# Shaping an antibody interface against a Streptomyces carrier domain

The target was a carrier domain-containing protein from Streptomyces, possibly a single domain of it: MTTHVDEARADLAAKVIRSLEVVLRKDLAEATAQTKLFEELGLDSTSVLELLMTLEDDHGIEIDPETLEPEHLETVGAVCAFIEASAGPGAAG

The starting antibody Fv, numbered sequentially along each chain, was: VH: EVQLVQSGAEVKKPGSSVKVSCKASGGSFRLTLFSWVRQAPGQGLEWMGGIIPLLDSINYAQKFQGRVTITADESTSTAYMELSSLRSEDTAVYYCARIAFLSKQRAVSWGQGTLVTVSS VL: NFMLTQPHSVSESPGKTVTISCTRSSGSIGNFYVYWYQQRPGSAPTTVIYRDDQRPSGVPDRFSGSIDSSSNSASLTISGLKTEDEADYYCQSSGDSAGHLVFGGGTKLTVL

Here is the predicted structure of the unmutated complex.
Amino acid sequence: MTTHVDEARADLAAKVIRSLEVVLRKDLAEATAQTKLFEELGLDSTSVLELLMTLEDDHGIEIDPETLEPEHLETVGAVCAFIEASAGPGAAG
Amino acid sequence: EVQLVQSGAEVKKPGSSVKVSCKASGGSFRLTLFSWVRQAPGQGLEWMGGIIPLLDSINYAQKFQGRVTITADESTSTAYMELSSLRSEDTAVYYCARIAFLSKQRAVSWGQGTLVTVSS
Amino acid sequence: NFMLTQPHSVSESPGKTVTISCTRSSGSIGNFYVYWYQQRPGSAPTTVIYRDDQRPSGVPDRFSGSIDSSSNSASLTISGLKTEDEADYYCQSSGDSAGHLVFGGGTKLTVL
């Protein structure tokens, strides 16, 4: 049970990190679930919007604007947790 | 349909301030970049700054830093731009623009513009 | 910061094709999305291209956008020119710093 969740989470984290690499035009080989989007990676207002669009376009990840809160954007892991909670059980992509 | 409706034209004296409103309808207000862009007579488009309401994240063009204040009110779906210490060179049409993202609303939508005239 | 340089004016006959360039002075143009706006006299701008090469609903397919990394430029191409295409055209991109947006100086298109 938890092993399958861990693998799905790792796949999702990889998609988020790849999207960040596209948006920031940087190699993020050191990025982890604990990596902070604003304080460490230097995201700003425009880059956040581009990240969300890139997640949708490249990975088919839909973001519900009515449930997204700033805390969900703090770290790579927080983004992953938000996406997983929005998709419900077993709907990993 | 996403629409942006701006407040009406204003005539101001040098040294005063102006606050222009931009009411959004349709689409998400929170996950939107609202930008303020001005156009002096016979001139091109000049970016002044922008805000994403969800993040309360505000960026100003260096030229306007210290004179411009951009805010948003989620309860009324309205973005605001206030420009202080007005000069005659600030006479322009001021536009708000909304970058729509997520789903099918990916194009920038523009308000109708607000003429601000600064004269003695 | 950087600049986006456009020709001041271009002209071409109805039915022909025109290309408007937008050259970025620093940083790679391919690292940031380019938007194109049309502005007719007395009107607010409207979007004709977003995200380099995408057309909003209602924009004719004779409008197209492209990126040329080797010249560090974007282009707006309008084929089958019509008299109603006579307008000012602006490119816009973003910078390396803090969410700043930059507009090109604009290009006046004359059709005739």

All structures and binding effects were computational judgments drawn from a model of the interface, and none was measured.

## The heavy-chain loops and their surroundings

The first mutant was H:R30N/H:L55V (H: and L: mark the antibody's heavy and light chains; target residues have no prefix). H:R30 had formed a salt bridge with E69 and hydrogen bonds to the P65 and L68 backbone, while H:L55 lay against V48. Predicted affinity fell sharply, leaving the starting design as the incumbent. No reliable binding pose emerged, perhaps because neither shorter side chain could reach its partners.

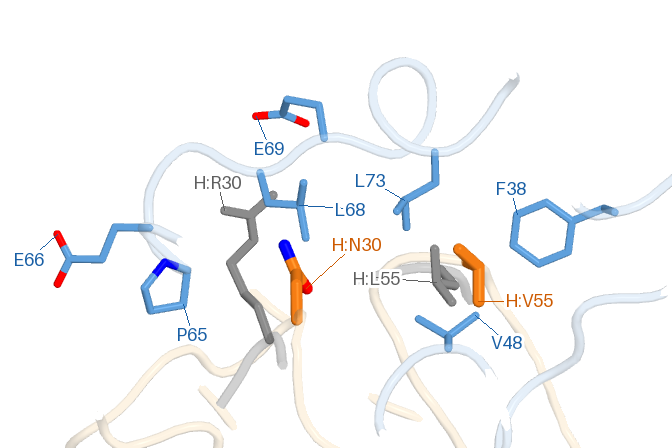
H:R30N/H:L55V near V48, P65, L68 and E69, with old side chains gray, new ones orange and target residues blue. Each close-up shows one of several predicted models, with close polar atoms joined by dashes; the discussion ignores those that don't recur across predictions.

H:L31I/H:L33G replaced one leucine resting on L52, P65 and L68 and another grazing T46 and L49. Predicted affinity fell. H:I31 lost L52 and H:G33 only brushed L49, although L:Y35 gained a hydrogen bond to E50. Altered packing or glycine's flexibility may have been responsible.

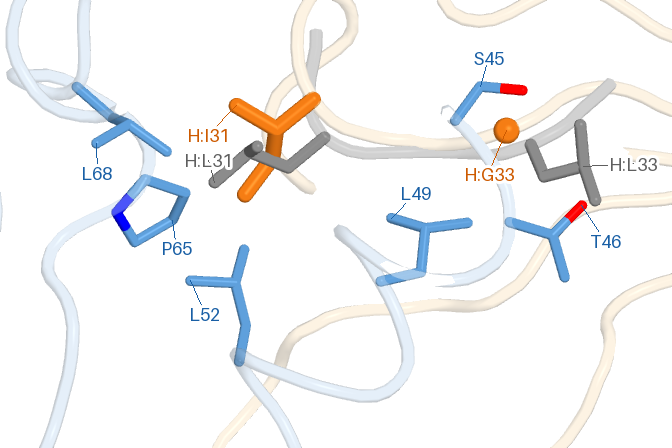
H:L31I/H:L33G beside T46, L49, L52, P65 and L68.

H:L31Y/H:S57T changed the same leucine on L52, P65 and L68, plus a serine just touching S45. A steep fall in predicted affinity followed. The complex could not be modelled with confidence, possibly because tyrosine was too bulky for the site.

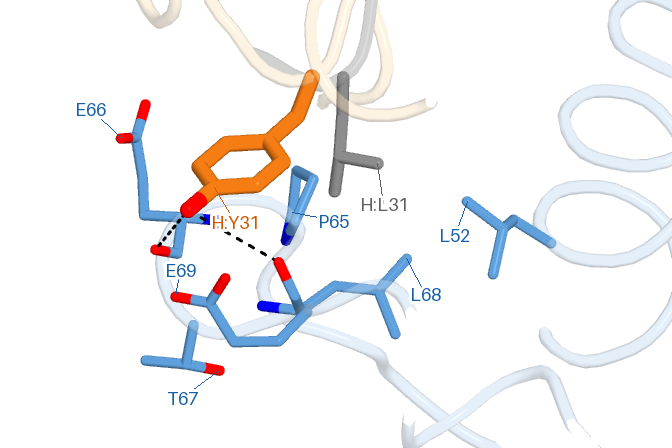
H:L31Y beside L52, P65 and L68.

H:L31Y/H:L102V paired that tyrosine with the shortening of a leucine that contacted I63. Again predicted affinity fell far, and the binding pose was uncertain. The shared tyrosine was the likeliest cause, though it was never tested alone.

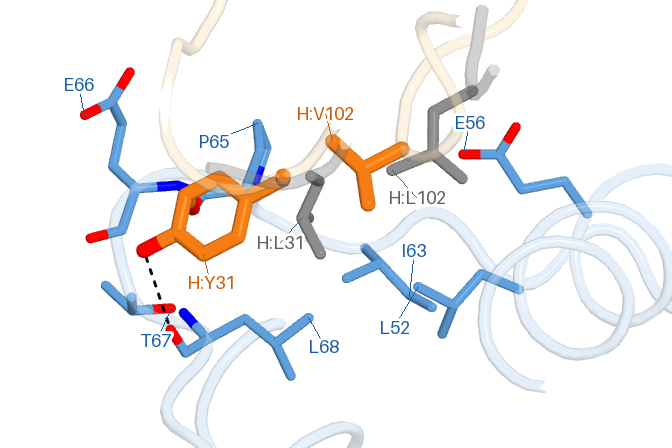
H:L31Y/H:L102V near L52, I63, P65 and L68.

In H:S28R/H:L33V, the original serine had sat against P65, and the leucine had skimmed T46 and L49. This mutant fell well below the incumbent in predicted affinity. No dependable contacts were available to explain why, but arginine may have crowded P65.

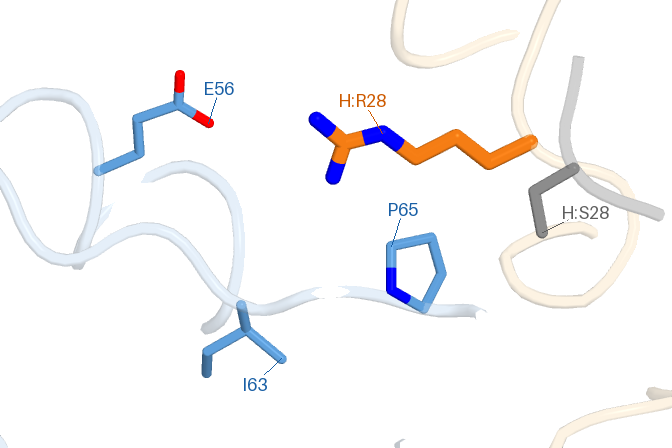
H:S28R with E56, I63 and P65.

H:R30A/L:A98R/L:L101N removed the arginine bonded to P65, L68 and E69, and changed residues lightly touching D44 and T46, respectively. Predicted affinity dropped. H:A30 and L:N101 made no lasting contact, L:R98 merely grazed D44, and H:R106 came off M53. Losing the polar bonds of H:R30 probably mattered most.

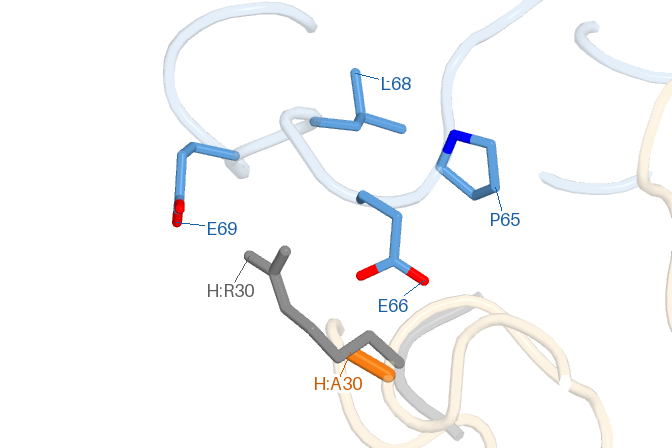
H:R30A opposite P65, L68 and E69.

H:I52R/L:G99R put arginines in place of an isoleucine packed against S45 and L49 and a glycine brushing D44 and T46. The fall in predicted affinity was large. No trustworthy pose remained, suggesting that one or both sites could not accommodate a long, charged side chain.

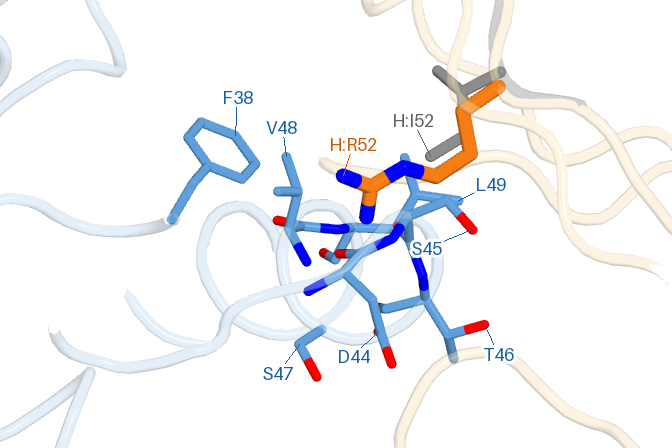
H:I52R laid onto the incumbent's pose, near S45, T46 and L49.

## The hydrophobic patch and the R25 edge

Next came H:F101I/L:N31Y/L:A98H. The phenylalanine had covered L49, L52 and M53, the asparagine had met R25 through packing and a backbone hydrogen bond, and the alanine had grazed D44. Predicted affinity held about level, and the incumbent stayed. H:I101 lost L52 and L:Y31 kept only the packing, while L:H98 gained a backbone hydrogen bond to D44. Gains and losses may have cancelled.

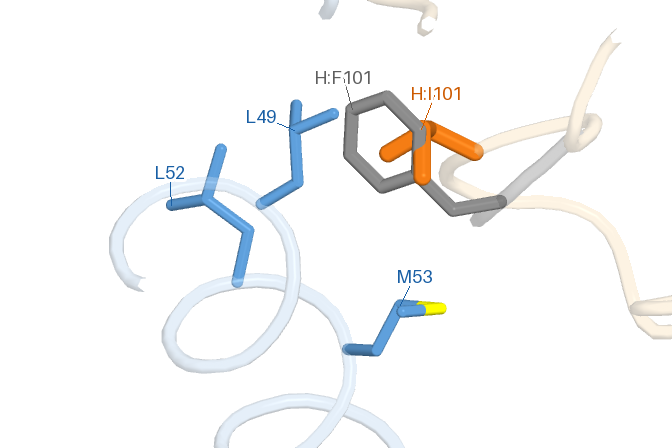
H:F101I beside L49, L52 and M53.

H:L54T/L:G30P altered a leucine lying on L68 and P70 and a glycine whose backbone bonded to R25. Predicted affinity declined. H:T54 scarcely reached its partners and L:P30 had none, although H:R30 added packing against P65 and E66. Threonine probably offered too little nonpolar surface, and proline may have distorted its loop.

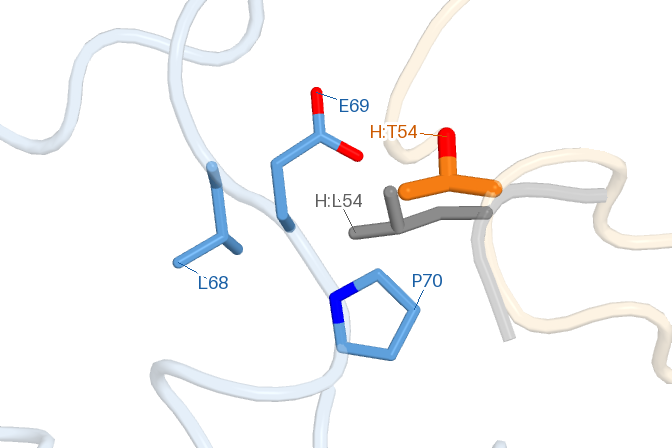
H:L54T beside L68, E69 and P70.

H:L31V/H:F101Y changed the leucine on L52, P65 and L68 together with the phenylalanine on L49, L52 and M53. Predicted affinity rose, and this mutant became the incumbent. H:V31 retained P65 and L68, while H:Y101 retained L52 and M53. The contacts did not explain the gain, and neither replacement could be credited alone.

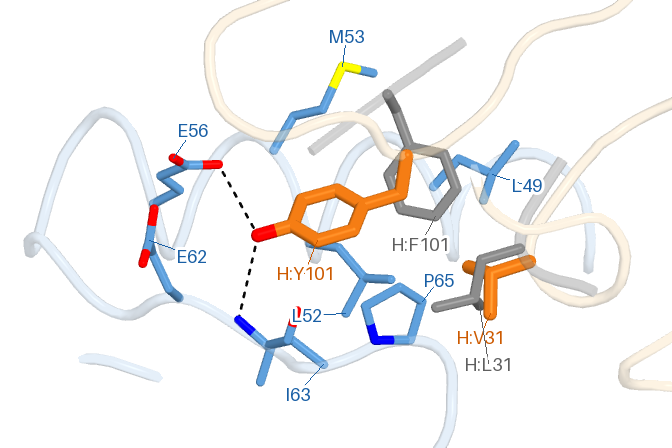
H:L31V/H:F101Y near L49, L52, M53 and P65.

H:V31F/L:G30Y/L:F32E replaced the new valine on P65 and L68, the glycine bonded to R25, and a phenylalanine grazing R25. Predicted affinity fell steeply. H:F31 reached L52, but L:Y30 lost the backbone bond and L:E32 made no stable contact. The ring at H:31 may have fitted poorly, as suspected for tyrosine, or the loosened hold on R25 may have dominated.

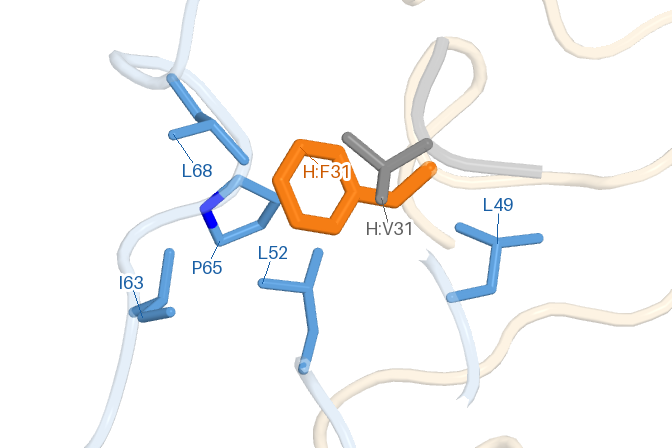
H:V31F among L52, P65 and L68.

## Around D44, S45 and T46

L:N31D/L:G99D introduced aspartates where the incumbent only brushed R25 and T46, respectively. A rise in predicted affinity made this the new incumbent. The L:D31 backbone bonded to R25, while L:D99 packed against D44 and S45 and hydrogen-bonded to the S45 and T46 backbone and the T46 side chain. H:Y101 shifted from L52 to L49 and E50, and H:L102 took up L52. Carboxylates suit the exposed amides at the start of a helix, so L:D99 plausibly capped this one, outweighing repulsion from nearby D44.

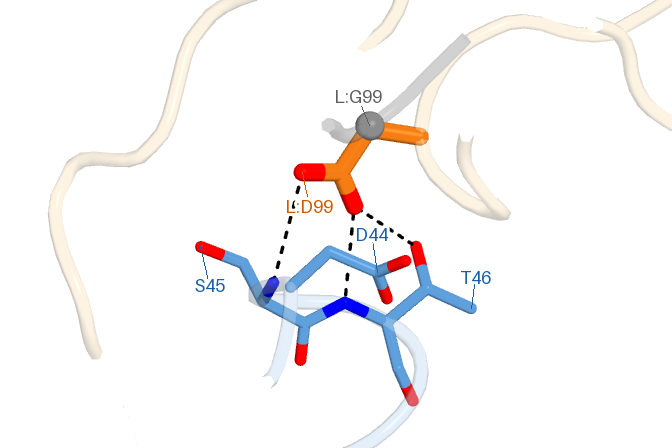
L:G99D beside D44, S45 and T46.

H:R30K/L:Y33D exchanged the arginine holding P65, L68 and E69, along with a tyrosine resting on E50. Predicted affinity went down. Lysine kept the salt bridge and the L68 bond but lost P65, and L:D33 placed negative charge near E50. Bonds from L:A98 to D44 and L:D99 to S45 also disappeared. Both repulsion and the loss of arginine's forked hydrogen-bonding group could have contributed.

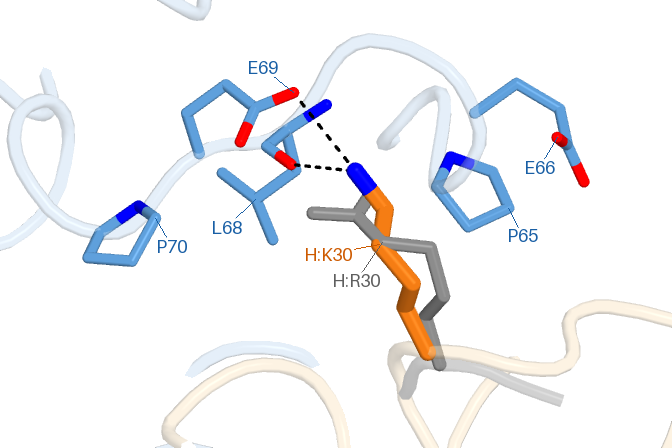
H:R30K with P65, L68 and E69.

In H:T32S/H:L33K/H:I52V, the threonine had grazed L49, the leucine had grazed T46 and L49, and the isoleucine had packed against S45, T46 and L49. Predicted affinity rose, and all three replacements were carried forward. H:K33 packed against T46 and hydrogen-bonded to it, H:V52 kept S45 and L49, and H:S32 still brushed L49. Elsewhere, L:S97 gained a bond to D44 and H:L54 left E69. The added polar bonds offered a plausible explanation.

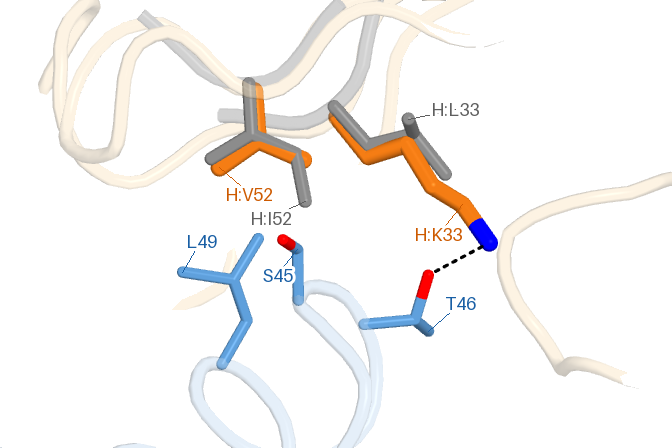
H:L33K/H:I52V beside S45, T46 and L49.

H:K33F/L:A98S replaced that lysine on T46 and an alanine that touched T46 and bonded through its backbone to D44 and T46. Predicted affinity was essentially unchanged, so the incumbent remained. H:F33 kept only the packing, whereas L:S98 added side-chain bonds to D44 and T46, perhaps in compensation. H:L54 regained E69, and H:L55 lost V48.

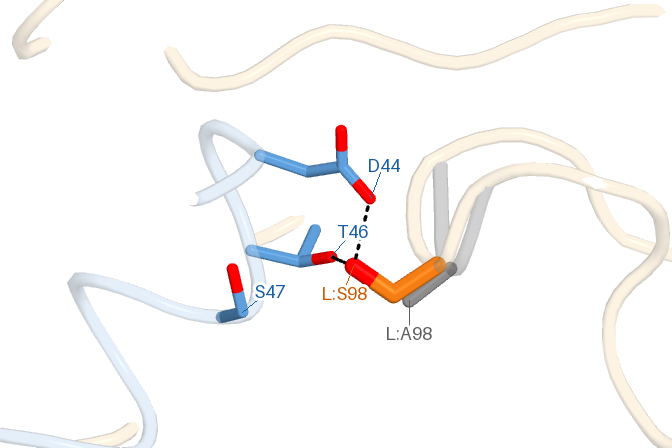
L:A98S near D44, T46 and S47.

## The helical face from S45 to M53

H:L55N/H:Y101V changed a leucine nestled among F38, S45, V48 and P70 and the tyrosine spanning L49, E50 and M53. Predicted affinity fell. H:N55 traded its packing for a hydrogen bond to S45, and H:V101 lost E50. Hydrogen bonds appeared elsewhere to E50, T54 and E56, but light-chain bonds to D44 and S45 were lost, as was the contact of H:L102 with L52. The new polar contacts apparently could not repay the lost packing.

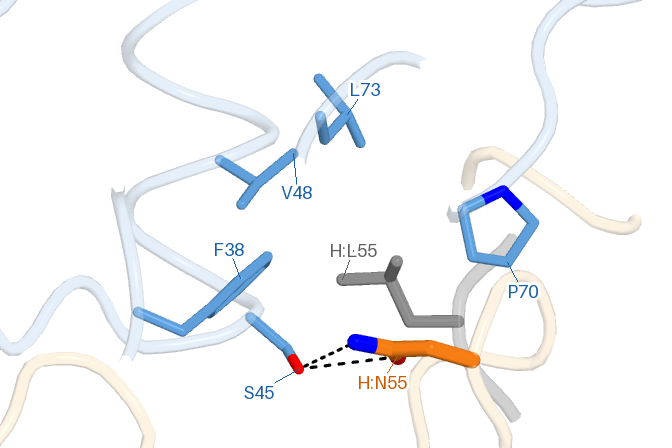
H:L55N among F38, S45, V48 and P70.

## The whole interface

The best design carried H:L31V/H:T32S/H:L33K/H:I52V/H:F101Y/L:N31D/L:G99D. Its interface was confidently modelled, and its predicted affinity stood far above that of the start.

Its sequence was: VH: EVQLVQSGAEVKKPGSSVKVSCKASGGSFRVSKFSWVRQAPGQGLEWMGGIVPLLDSINYAQKFQGRVTITADESTSTAYMELSSLRSEDTAVYYCARIAYLSKQRAVSWGQGTLVTVSS VL: NFMLTQPHSVSESPGKTVTISCTRSSGSIGDFYVYWYQQRPGSAPTTVIYRDDQRPSGVPDRFSGSIDSSSNSASLTISGLKTEDEADYYCQSSGDSADHLVFGGGTKLTVL

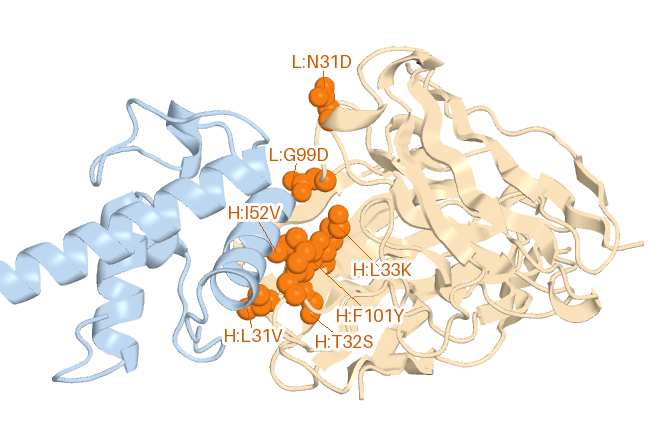
The final complex, with the target pale blue, the binder pale orange and side chains differing from the start as orange spheres.

The predictions favored a hydrophobic center bordered by well-placed polar groups. Leucines at H:54, H:55 and H:102 covered nonpolar surface, alongside compact valines at H:31 and H:52. Tyrosine at H:101 lay across L49, E50 and M53, although isoleucine was tolerated there in one combination.

Around that center, the predictions favored arginine at H:30 for E69 and the neighboring backbone, aspartate at L:99 for the helix start, and lysine at H:33 or serine at L:98 to bond with T46. Glycine at L:30 held R25, while the unvaried H:R106 paired with E56 and D57, and L:R51 with E50.

Lower predicted affinity accompanied aromatic rings at H:31, small polar residues at H:54 or H:55, arginine at H:28, H:52 or L:99, an acid facing E50, and every replacement of H:R30 or L:G30. Because replacements always came in groups, these features to avoid were inferred from combinations.